How does the starting design sit on its target? The design is a nanobody of 121 residues, and the target is a thioesterase domain-containing protein from Pseudomonadota.

Target: MKADERHLNPLGGVHGGFAATVLDSVTGCAVHSMLEAGVGYGTIDLNIKMCRPIPQNVELLATGNVINLSKNLGISEGKIVDENGKIYAYASATCMIIRK

Starting design: EVQLVESGGGLVQPGGSLRLSCAASGSISGVDSMAWYRQAPGKGRELVAGILAGDVIIYADSVKGRFTISRDNAKNTLYLQMNSLRPEDTAVYYCAFAIRVGGGRLRRAYWGQGTLVTVSS

Computed backbone of the complex, before any changes:
């Protein structure tokens, strides 16, 4: 992932809101990847740690992975890191899973 | 409901290119995110590229610089341009849309049926 002027113009630069948007998406995406078509899911808790400021025009890696998946609950985590593994932001998420 | 149909897969030589398309139809009230995943034989499904909320684009490290994700909002169509293809890119490729339900944070996962990409001499 890379923060640039086009993606963050309403925020006037790179700040915590951008990191939160990315972490919300990657933690949710991780849960989505484990679900069948038509299954509903929603994040009911997202905890974010802002470890370092996100630099503008620098490519960073955003990753998400599932920690635990049960019938009605998905626990996932996400992080934003640089090429050396330095952590810029971290999140844990709890998603409710609604099967029909 | 929502239907996703992938196309553009096929057999290609190493170093070749393919362009995948995913057309979404049905009652689409709001798209939260769109992504391409792939599943090689005997492996789990893995993320290839995604367009997330806020138009944030992400790529798997293995495809960065070779693949380009894009979309056409007017046609509700997602694309994946795959260049410099390698045998390890061989997989069934799936598109995935997360559709927003109501005004809250609830989403519904949708998947296409998949399109096979084979990279072989």
């Amino acid at each position: 992932m890379k923060a640039d002027e086009r993606h963050l113009n309403p925020l006037g630069g790179v700040h915590g809101g951008f990191a939160a948007t990315v972490l919300d998406s990657v933690t949710g995406c991780a849960v989505h990847s484990m679900l069948e078509a038509g299954v509903g899911y929603g994040t009911i808790d997202l905890n974010i740690k802002m470890c370092r400021p996100i630099p503008q025009n620098v490519e960073l890696l955003a990753t998400g992975n599932v920690i635990n998946l049960s019938k009605n609950l998905g626990i996932s985590e996400g992080k934003i890191v640089d090429e050396n593994g330095k952590i810029y932001a971290y999140a844990s998420a709890t998603c409710m899973i609604i099967r029909k | 409901e929502v239907q996703l149909v992938e196309s553009g897969g096929g057999l290609v030589q190493p170093g070749g290119s393919l362009r995948l398309s995913c057309a979404a139809s049905g009652s689409i009230s709001g798209v939260d995110s769109m992504a391409w995943y792939r599943q090689a034989p005997g492996k789990g499904r893995e993320l290839v590229a995604g367009i997330l909320a806020g138009d944030v684009i992400i790529y798997a490290d293995s495809v960065k610089g070779r693949f380009t994700i894009s979309r056409d909002n007017a046609k509700n169509t997602l694309y994946l341009q795959m260049n410099s293809l390698r045998p390890e890119d061989t997989a069934v490729y799936y598109c995935a849309f997360a559709i927003r339900v109501g005004g809250g944070r609830l989403r519904r996962a949708y998947w296409g049926q998949g399109t096979l990409v084979t990279v072989s001499s």

Residues are numbered by simple counting along each chain as shown, not by an antibody scheme. Structures and binding effects alike are computed here, never measured, so whether any of these designs really binds is unknown.

The modelled nanobody lies across a target helix, the loop that follows it and the neighboring strands. Its CDR3 does much of the work. The backbones of R107 and A109 hydrogen-bond with the target's strand residues Y41 and G38/V39, while the side chain of R108 hydrogen-bonds to the backbone of G38. L106 rests on the target's Y41 and I98, and R105 pairs its charge with D24. From CDR2, L52 meets S25, and V56 meets F18 and V22. The framework adds Y37 at C29 and S33, K64 at E59, and W111 at H32, S33, L35 and A37. This design is the first template.

What happens when G54L in CDR2 and A109V in CDR3 are made together? G54 only grazes the target's H7. A109 lies against H32 and Y41, with its backbone bonded to G38 and V39. This variant is a poorer predicted binder, so the template stays. L54 gains a backbone hydrogen bond to H7 and contacts with H7, F18 and T21, while V109 keeps the old contacts and adds L35. The added contacts don't explain the loss; valine's extra bulk may strain a close fit.

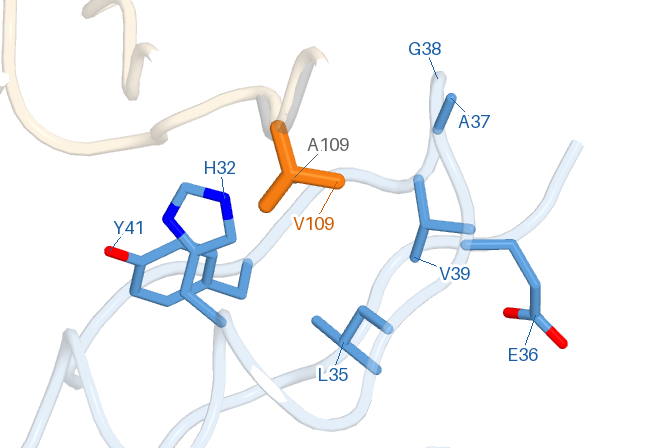
Close-up of A109V, with the old side chain gray, the new one orange and target residues H32, L35, E36, A37, G38, V39 and Y41 blue. In every panel, a dashed line is a polar contact in that particular model; the text goes by what most predictions agree on, which may be fewer bonds.

What if two CDR3 neighbors change at once, R107S and A109R? R107 packs against the target's Y41 and shares a backbone hydrogen bond with it; A109 holds the position just described. Predicted affinity decreases sharply, and the template is kept. The model gives no dependable placement for either new side chain, so no contacts can be read. A likely factor is size, since arginine is far larger than the alanine it replaces.

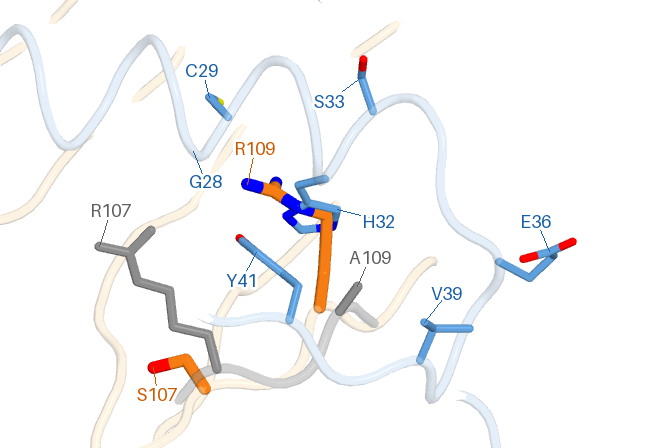
Close-up of A109R and R107S, laid onto the earlier design's pose, near target residues G28, C29, H32, S33, E36, V39 and Y41.

And R108T with A109T? R108 packs on the target's G38 and hydrogen-bonds to its backbone through the side chain, next to A109 on H32 and Y41. The pair is expected to reduce affinity greatly, and the template does not change. Once more the new contacts can't be trusted. Threonine lacks arginine's positive charge and is bulkier than alanine, which may hurt at both places, though the pair doesn't show which matters more.

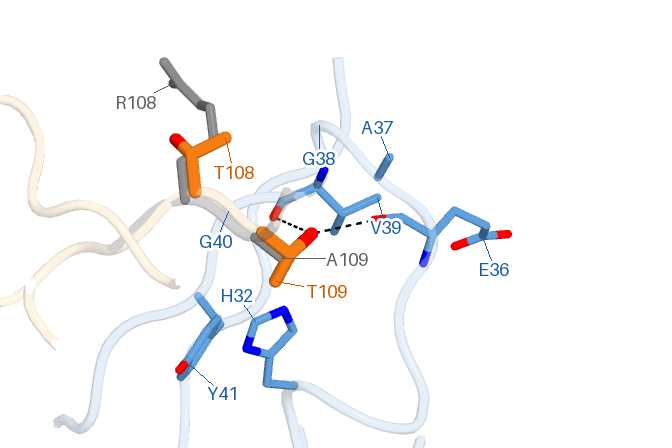
Close-up of A109T and R108T near target residues H32, E36, A37, G38, V39, G40 and Y41.

How does the template respond to A96L alone? A96 sits at the start of CDR3 and makes only light contact with the target's H32. The predicted effect is strongly negative, and the substitution is dropped. No reliable pose emerges for L96. Since this is a single change, the loss belongs to it, and the probable cause is leucine's greater bulk in a place that suits a small residue.

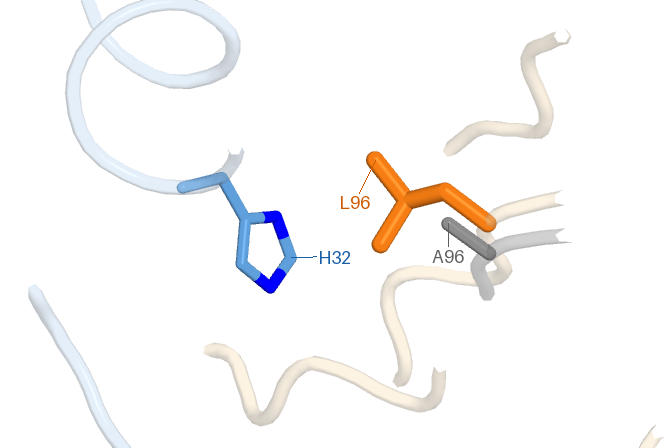
Close-up of A96L near target residue H32.

What does A109V do by itself? The alanine touches the target's H32 and Y41, and its backbone bonds to G38 and V39. The variant comes out behind in the prediction, and the template stands. V109 holds every one of those contacts and also reaches L35, so the contact list does not account for the drop. Crowding by the larger side chain remains a reasonable guess.

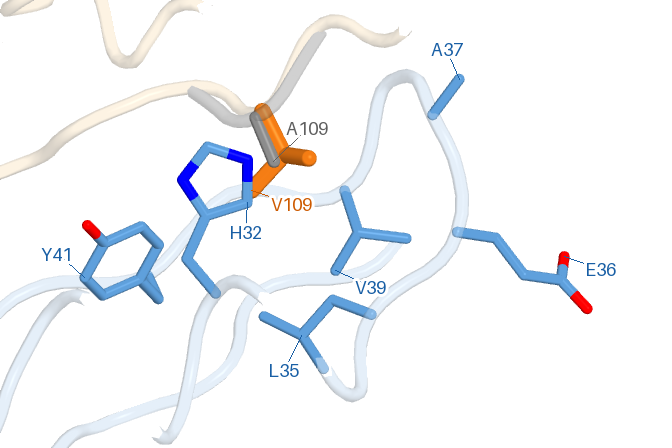
Close-up of A109V near target residues H32, L35, E36, A37, V39 and Y41.

What if G54S in CDR2 is joined by A109Q in CDR3? G54 barely meets the target's H7, and A109 sits against H32 and Y41. This is a much poorer predicted binder, and neither substitution is kept. The modelled interface is too uncertain to describe. Glutamine is both longer and more polar than alanine, which may suit position 109 badly, but the role of S54 can't be separated.

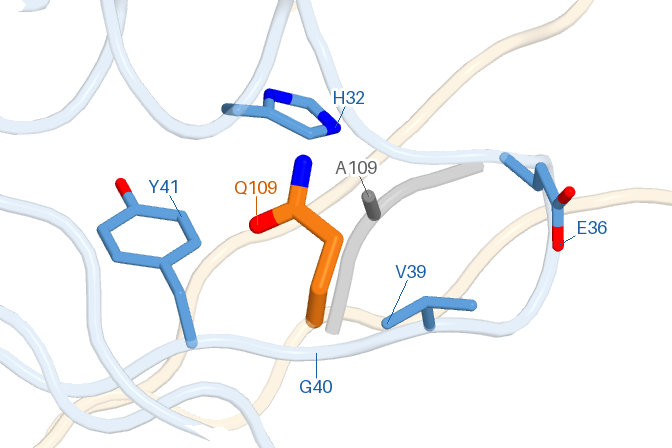
Close-up of A109Q near target residues H32, E36, V39, G40 and Y41.

Does L52P in CDR2 change the picture when it accompanies A109V? L52 packs on the target's S25, and A109 on H32 and Y41. The pair is expected to reduce affinity, leaving the template as it is. P52 still meets S25, and V109 again adds L35 to its old partners. A109V is also unfavorable alone, so its bulk may be enough to explain the result; whether proline adds harm is unclear.

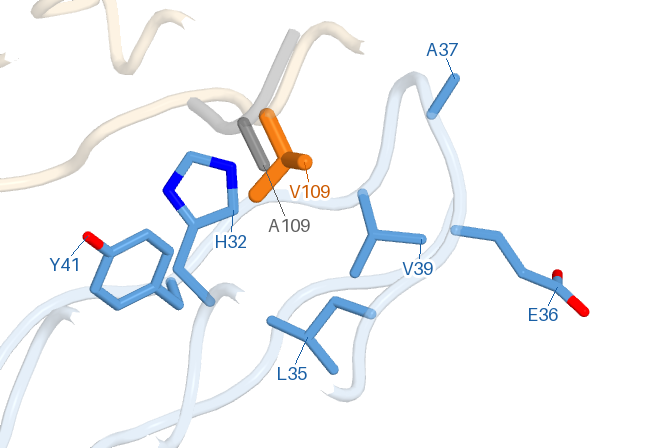
Close-up of A109V near target residues H32, L35, E36, A37, V39 and Y41.

What follows from exchanging two leucines for isoleucines, L52I and L106I? L52 lies on the target's S25, while L106 in CDR3 lies on Y41 and I98. Predicted affinity increases, and this variant becomes the template, carrying both substitutions forward. I52 now meets V22 as well as S25; I106 keeps I98 but gives up Y41, and K64 loses its salt bridge with E59. The added hydrophobic contact at V22 may help, though the two changes are never tested apart.

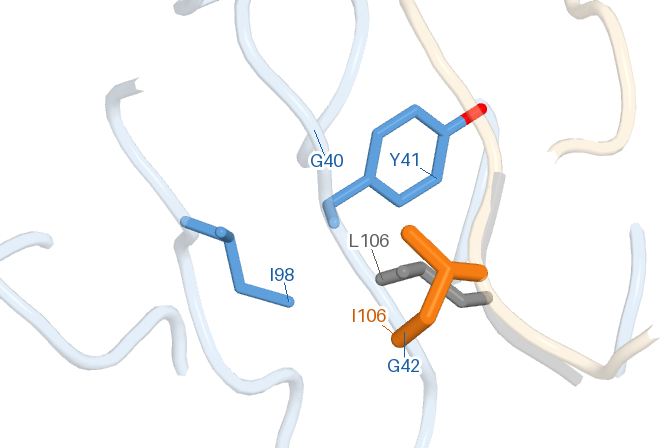
Close-up of L106I near target residues G40, Y41, G42 and I98.

On this new template, what do A53Y and A109Q do? A53, in CDR2, lightly touches the target's T21 and S25. A109 now packs on H32, with its backbone still bonded to G38 and V39. The variant falls far behind in the prediction, and the template is retained. Neither new residue has a trustworthy position. Both replacements are much larger than alanine, so crowding is a plausible cause, but its source could be either site.

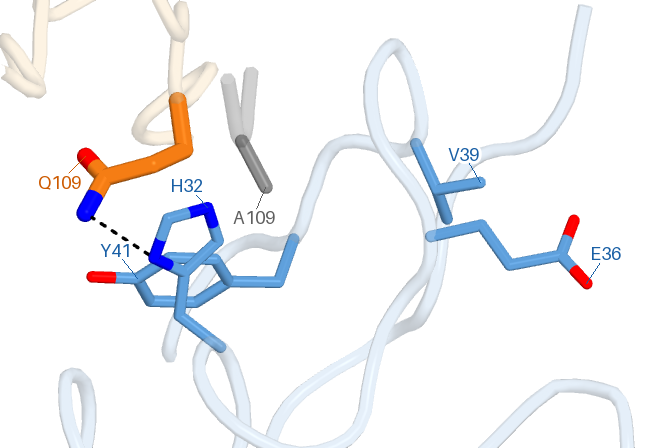
Close-up of A109Q near target residues H32, E36, V39 and Y41.

What about Y59L together with A96Y? Y59, at the end of CDR2, brushes the target's L61, and A96 brushes H32. Predicted affinity decreases by a large margin, and both substitutions are discarded. The model does not settle on a pose. At position 96, tyrosine is another bulky replacement for alanine, which may be the trouble, although the contribution of L59 is unknown.

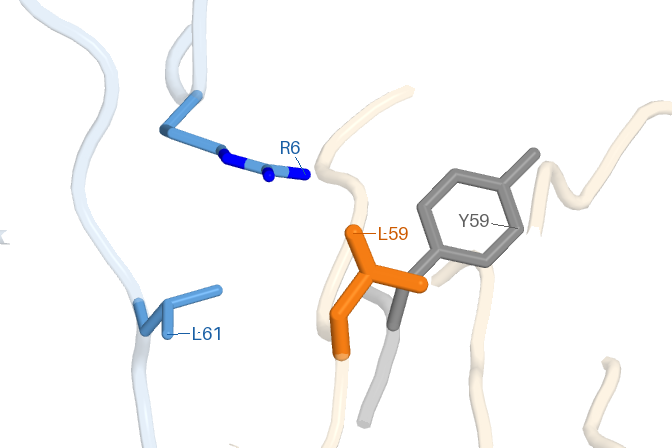
Close-up of Y59L near target residues R6 and L61.

How do F97H and R107F fare in CDR3? F97 has slight contact with the target's H32. In the current template R107 forms a salt bridge with D24, besides packing on Y41 and sharing a backbone hydrogen bond with it. The predicted effect is negative, and the template holds. H97 still only skims H32, and F107 keeps Y41 but not D24, whose charge R105 now pairs with instead. With that replacement in place, the contacts don't clearly explain the loss.

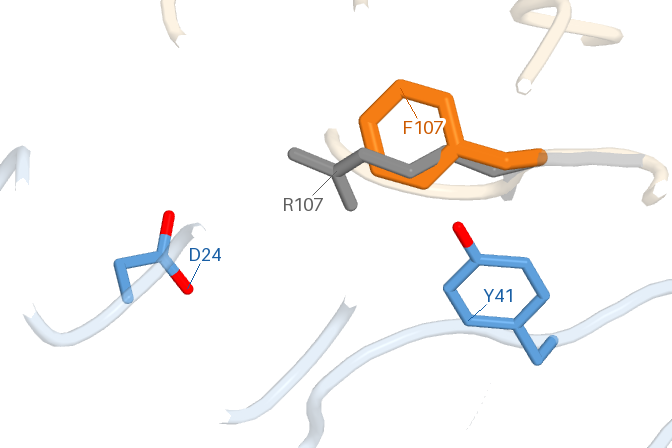
Close-up of R107F near target residues D24 and Y41.

What if A98I and A109G are combined? A98, in CDR3, lightly touches the target's H32 and Y41; A109 packs on H32 and bonds through its backbone to G38 and V39. This is a poorer predicted binder, so the template remains. I98 packs on C29 and H32, and D55 gains a salt bridge with R6, but G109 keeps only the bond to G38. Glycine has no side chain to rest on H32, which may contribute.

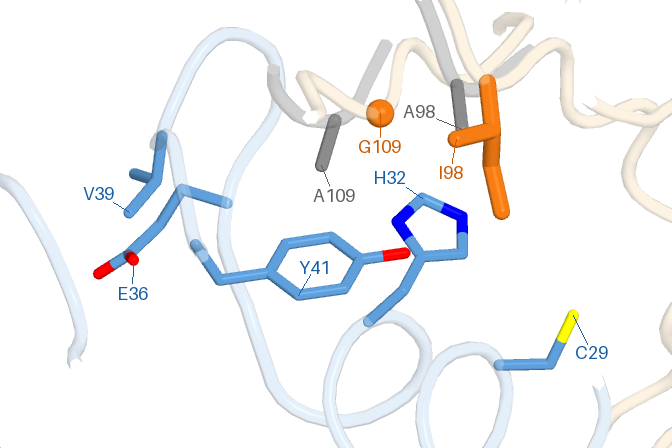
Close-up of A109G and A98I near target residues C29, H32, E36, V39 and Y41.

What becomes of the template with S33G in CDR1 and R107H in CDR3? S33 barely reaches the target's C29, while R107 engages both D24 and Y41. The pair comes out behind in the prediction and is not adopted. G33 has no steady contact, H107 keeps Y41 but loses D24, and D55 picks up R6. Histidine is usually less positively charged than arginine, a possible reason for the weaker result, though S33G is not ruled out.

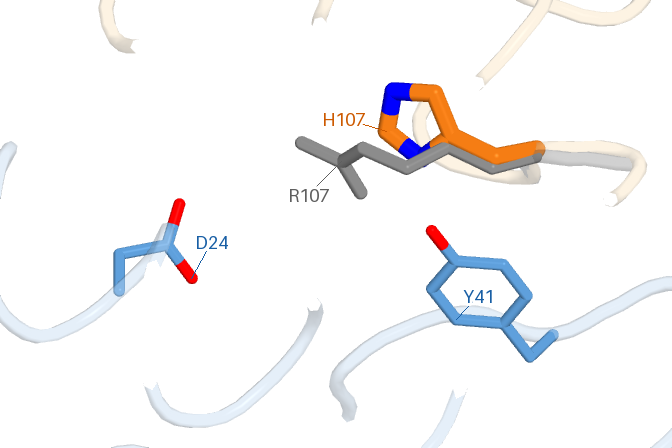
Close-up of R107H near target residues D24 and Y41.

And V56F with R107N? V56, in CDR2, packs on the target's M1, F18 and V22; R107 again spans D24 and Y41. The variant is expected to reduce affinity, and the template survives. F56 meets H7 and F18 instead, and I52 loses V22. N107 stays on Y41 without the salt bridge, while D55 gains R6 and I106 gains Y41. Asparagine has no charge to offer D24, which may outweigh those gains.

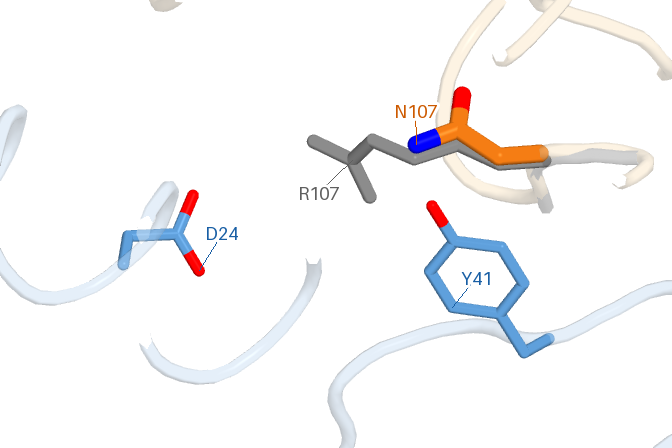
Close-up of R107N near target residues D24 and Y41.

What is the effect of trimming two CDR3 side chains, F97V and A98G? F97 grazes the target's H32, and A98 grazes H32 and Y41. Predicted affinity decreases, and neither substitution is carried on. Both positions keep the same light touches, and D55 even gains a salt bridge with R6. The listed contacts therefore give no explanation for the loss.

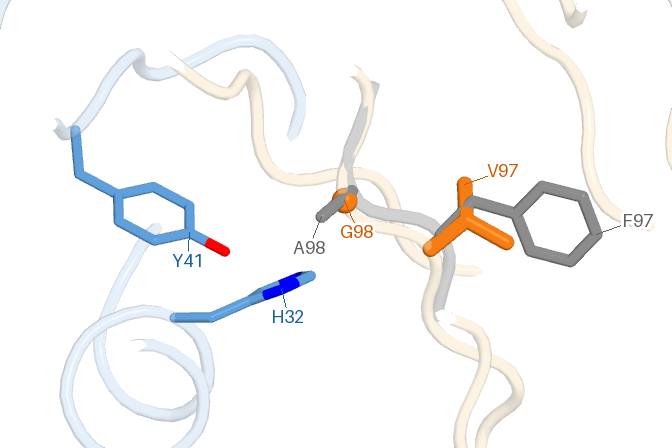
Close-up of A98G and F97V near target residues H32 and Y41.

How much does I58V matter on its own? I58, in CDR2, lightly touches the target's M1, V26 and A62. The predicted effect is negative, so isoleucine stays in the template. V58 still reaches M1 and A62 but no longer V26. Valine is one carbon smaller, and that shortfall in hydrophobic surface is the likely reason.

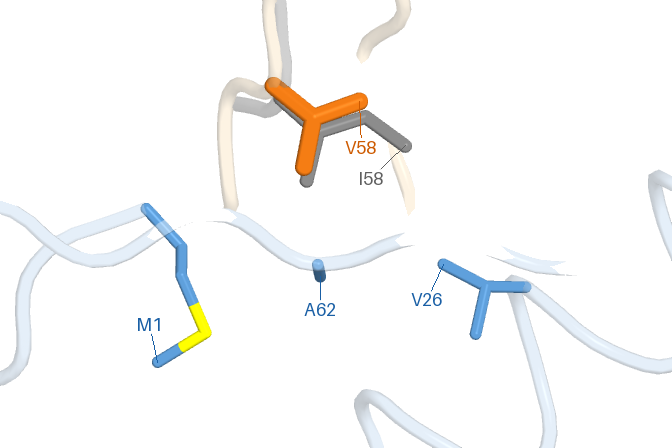
Close-up of I58V near target residues M1, V26 and A62.

What if G54L returns, this time with R108K? G54 has no steady contact in the current template, and R108 packs on the target's G38 while its side chain hydrogen-bonds to that residue's backbone. The variant is a better predicted binder and becomes the template, now with G54L and R108K added. L54 packs on H7 and T21, whereas K108 only skims G38, V39, G40 and Y41. Leucine's new hydrophobic contact may offset the lost hydrogen bond, but the two effects are not isolated.

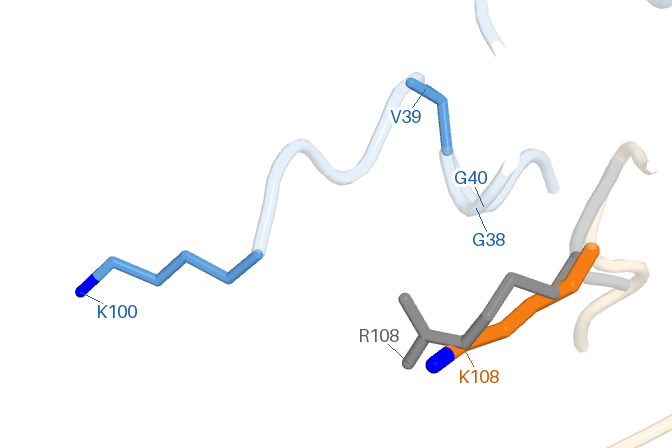
Close-up of R108K near target residues G38, V39, G40 and K100.

What happens with F97D and R107L? F97 touches the target's H32 lightly, and R107 holds D24 and Y41. Predicted affinity drops heavily, and the template is unchanged. D97 still brushes H32 and L107 stays on Y41, but the D24 salt bridge goes. So do Y37's hydrogen bond to C29, V56's contact with V22 and A109's with H32. Uncharged leucine cannot pair with D24, which may be part of this wider loosening.

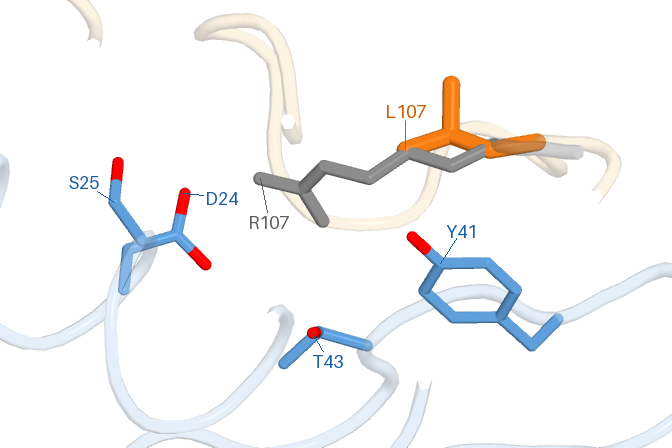
Close-up of R107L near target residues D24, S25, Y41 and T43.

And what does S33R do alone? S33, in CDR1, has only faint contact with the target's C29. The substitution is expected to enhance affinity, and it joins the template. R33 forms a salt bridge with D24, hydrogen-bonds to D24's backbone and to Y41, and packs on S25, while R107 gives up its own salt bridge with D24. A positive side chain facing a negative residue is the probable source of the gain.

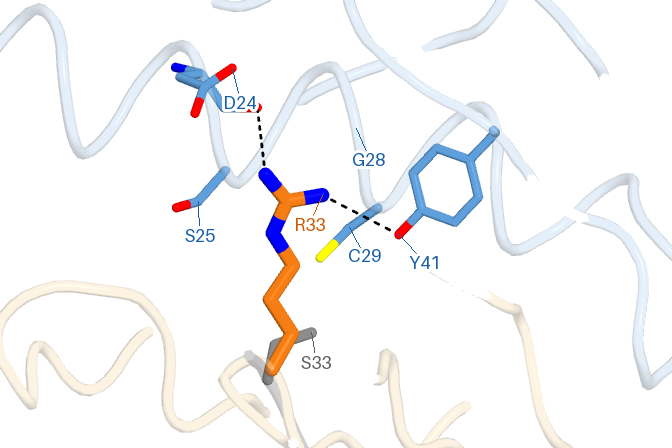
Close-up of S33R near target residues D24, S25, G28, C29 and Y41.

Which design stands as the overall best? It is this last template, which carries S33R, L52I, G54L, L106I and R108K, and its predicted affinity is far better than that of the start.

Final design: EVQLVESGGGLVQPGGSLRLSCAASGSISGVDRMAWYRQAPGKGRELVAGIIALDVIIYADSVKGRFTISRDNAKNTLYLQMNSLRPEDTAVYYCAFAIRVGGGRIRKAYWGQGTLVTVSS

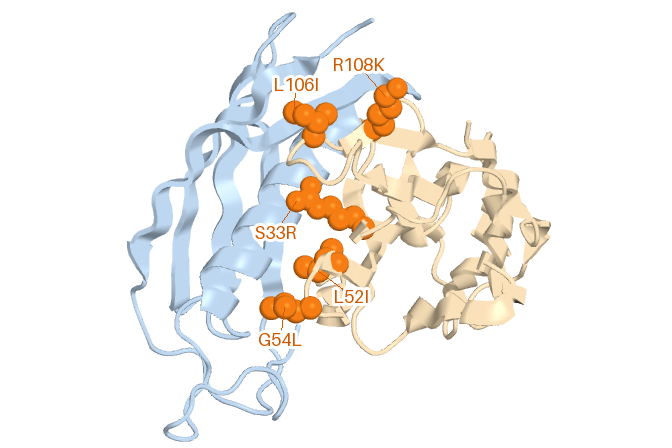
The whole final complex, with the target pale blue, the binder pale orange and the side chains that differ from the start shown as orange spheres.

What does this target want from a binder? The predictions favor a positive side chain near the target's D24. Arginine at position 33 is the clearest case, because it is tested alone. R107 also looks worth keeping: serine, phenylalanine, histidine, asparagine and leucine all appear there in weaker variants, though always beside a second change.

In CDR2 the predictions favor hydrophobic side chains facing the target's helix and nearby loop. Isoleucine at 58 is supported by a single change; isoleucine at 52 and leucine at 54 come from successful pairs, so their separate value is uncertain. V56 belongs to the same patch, and its one replacement, phenylalanine, comes in a weaker pair. In CDR3, isoleucine at 106 and lysine at 108 share that uncertainty.

Position 109 favors alanine. Valine is unfavorable even alone, and larger, more polar or smaller replacements all occur in weaker variants. Position 96 likewise favors alanine over leucine, with tyrosine faring badly in a pair. F97 and A98 are best left alone for now, as every variant that changes them falls behind. The main things to avoid, as far as these predictions go, are bulk at 96 and 109 and the loss of positive charge near D24.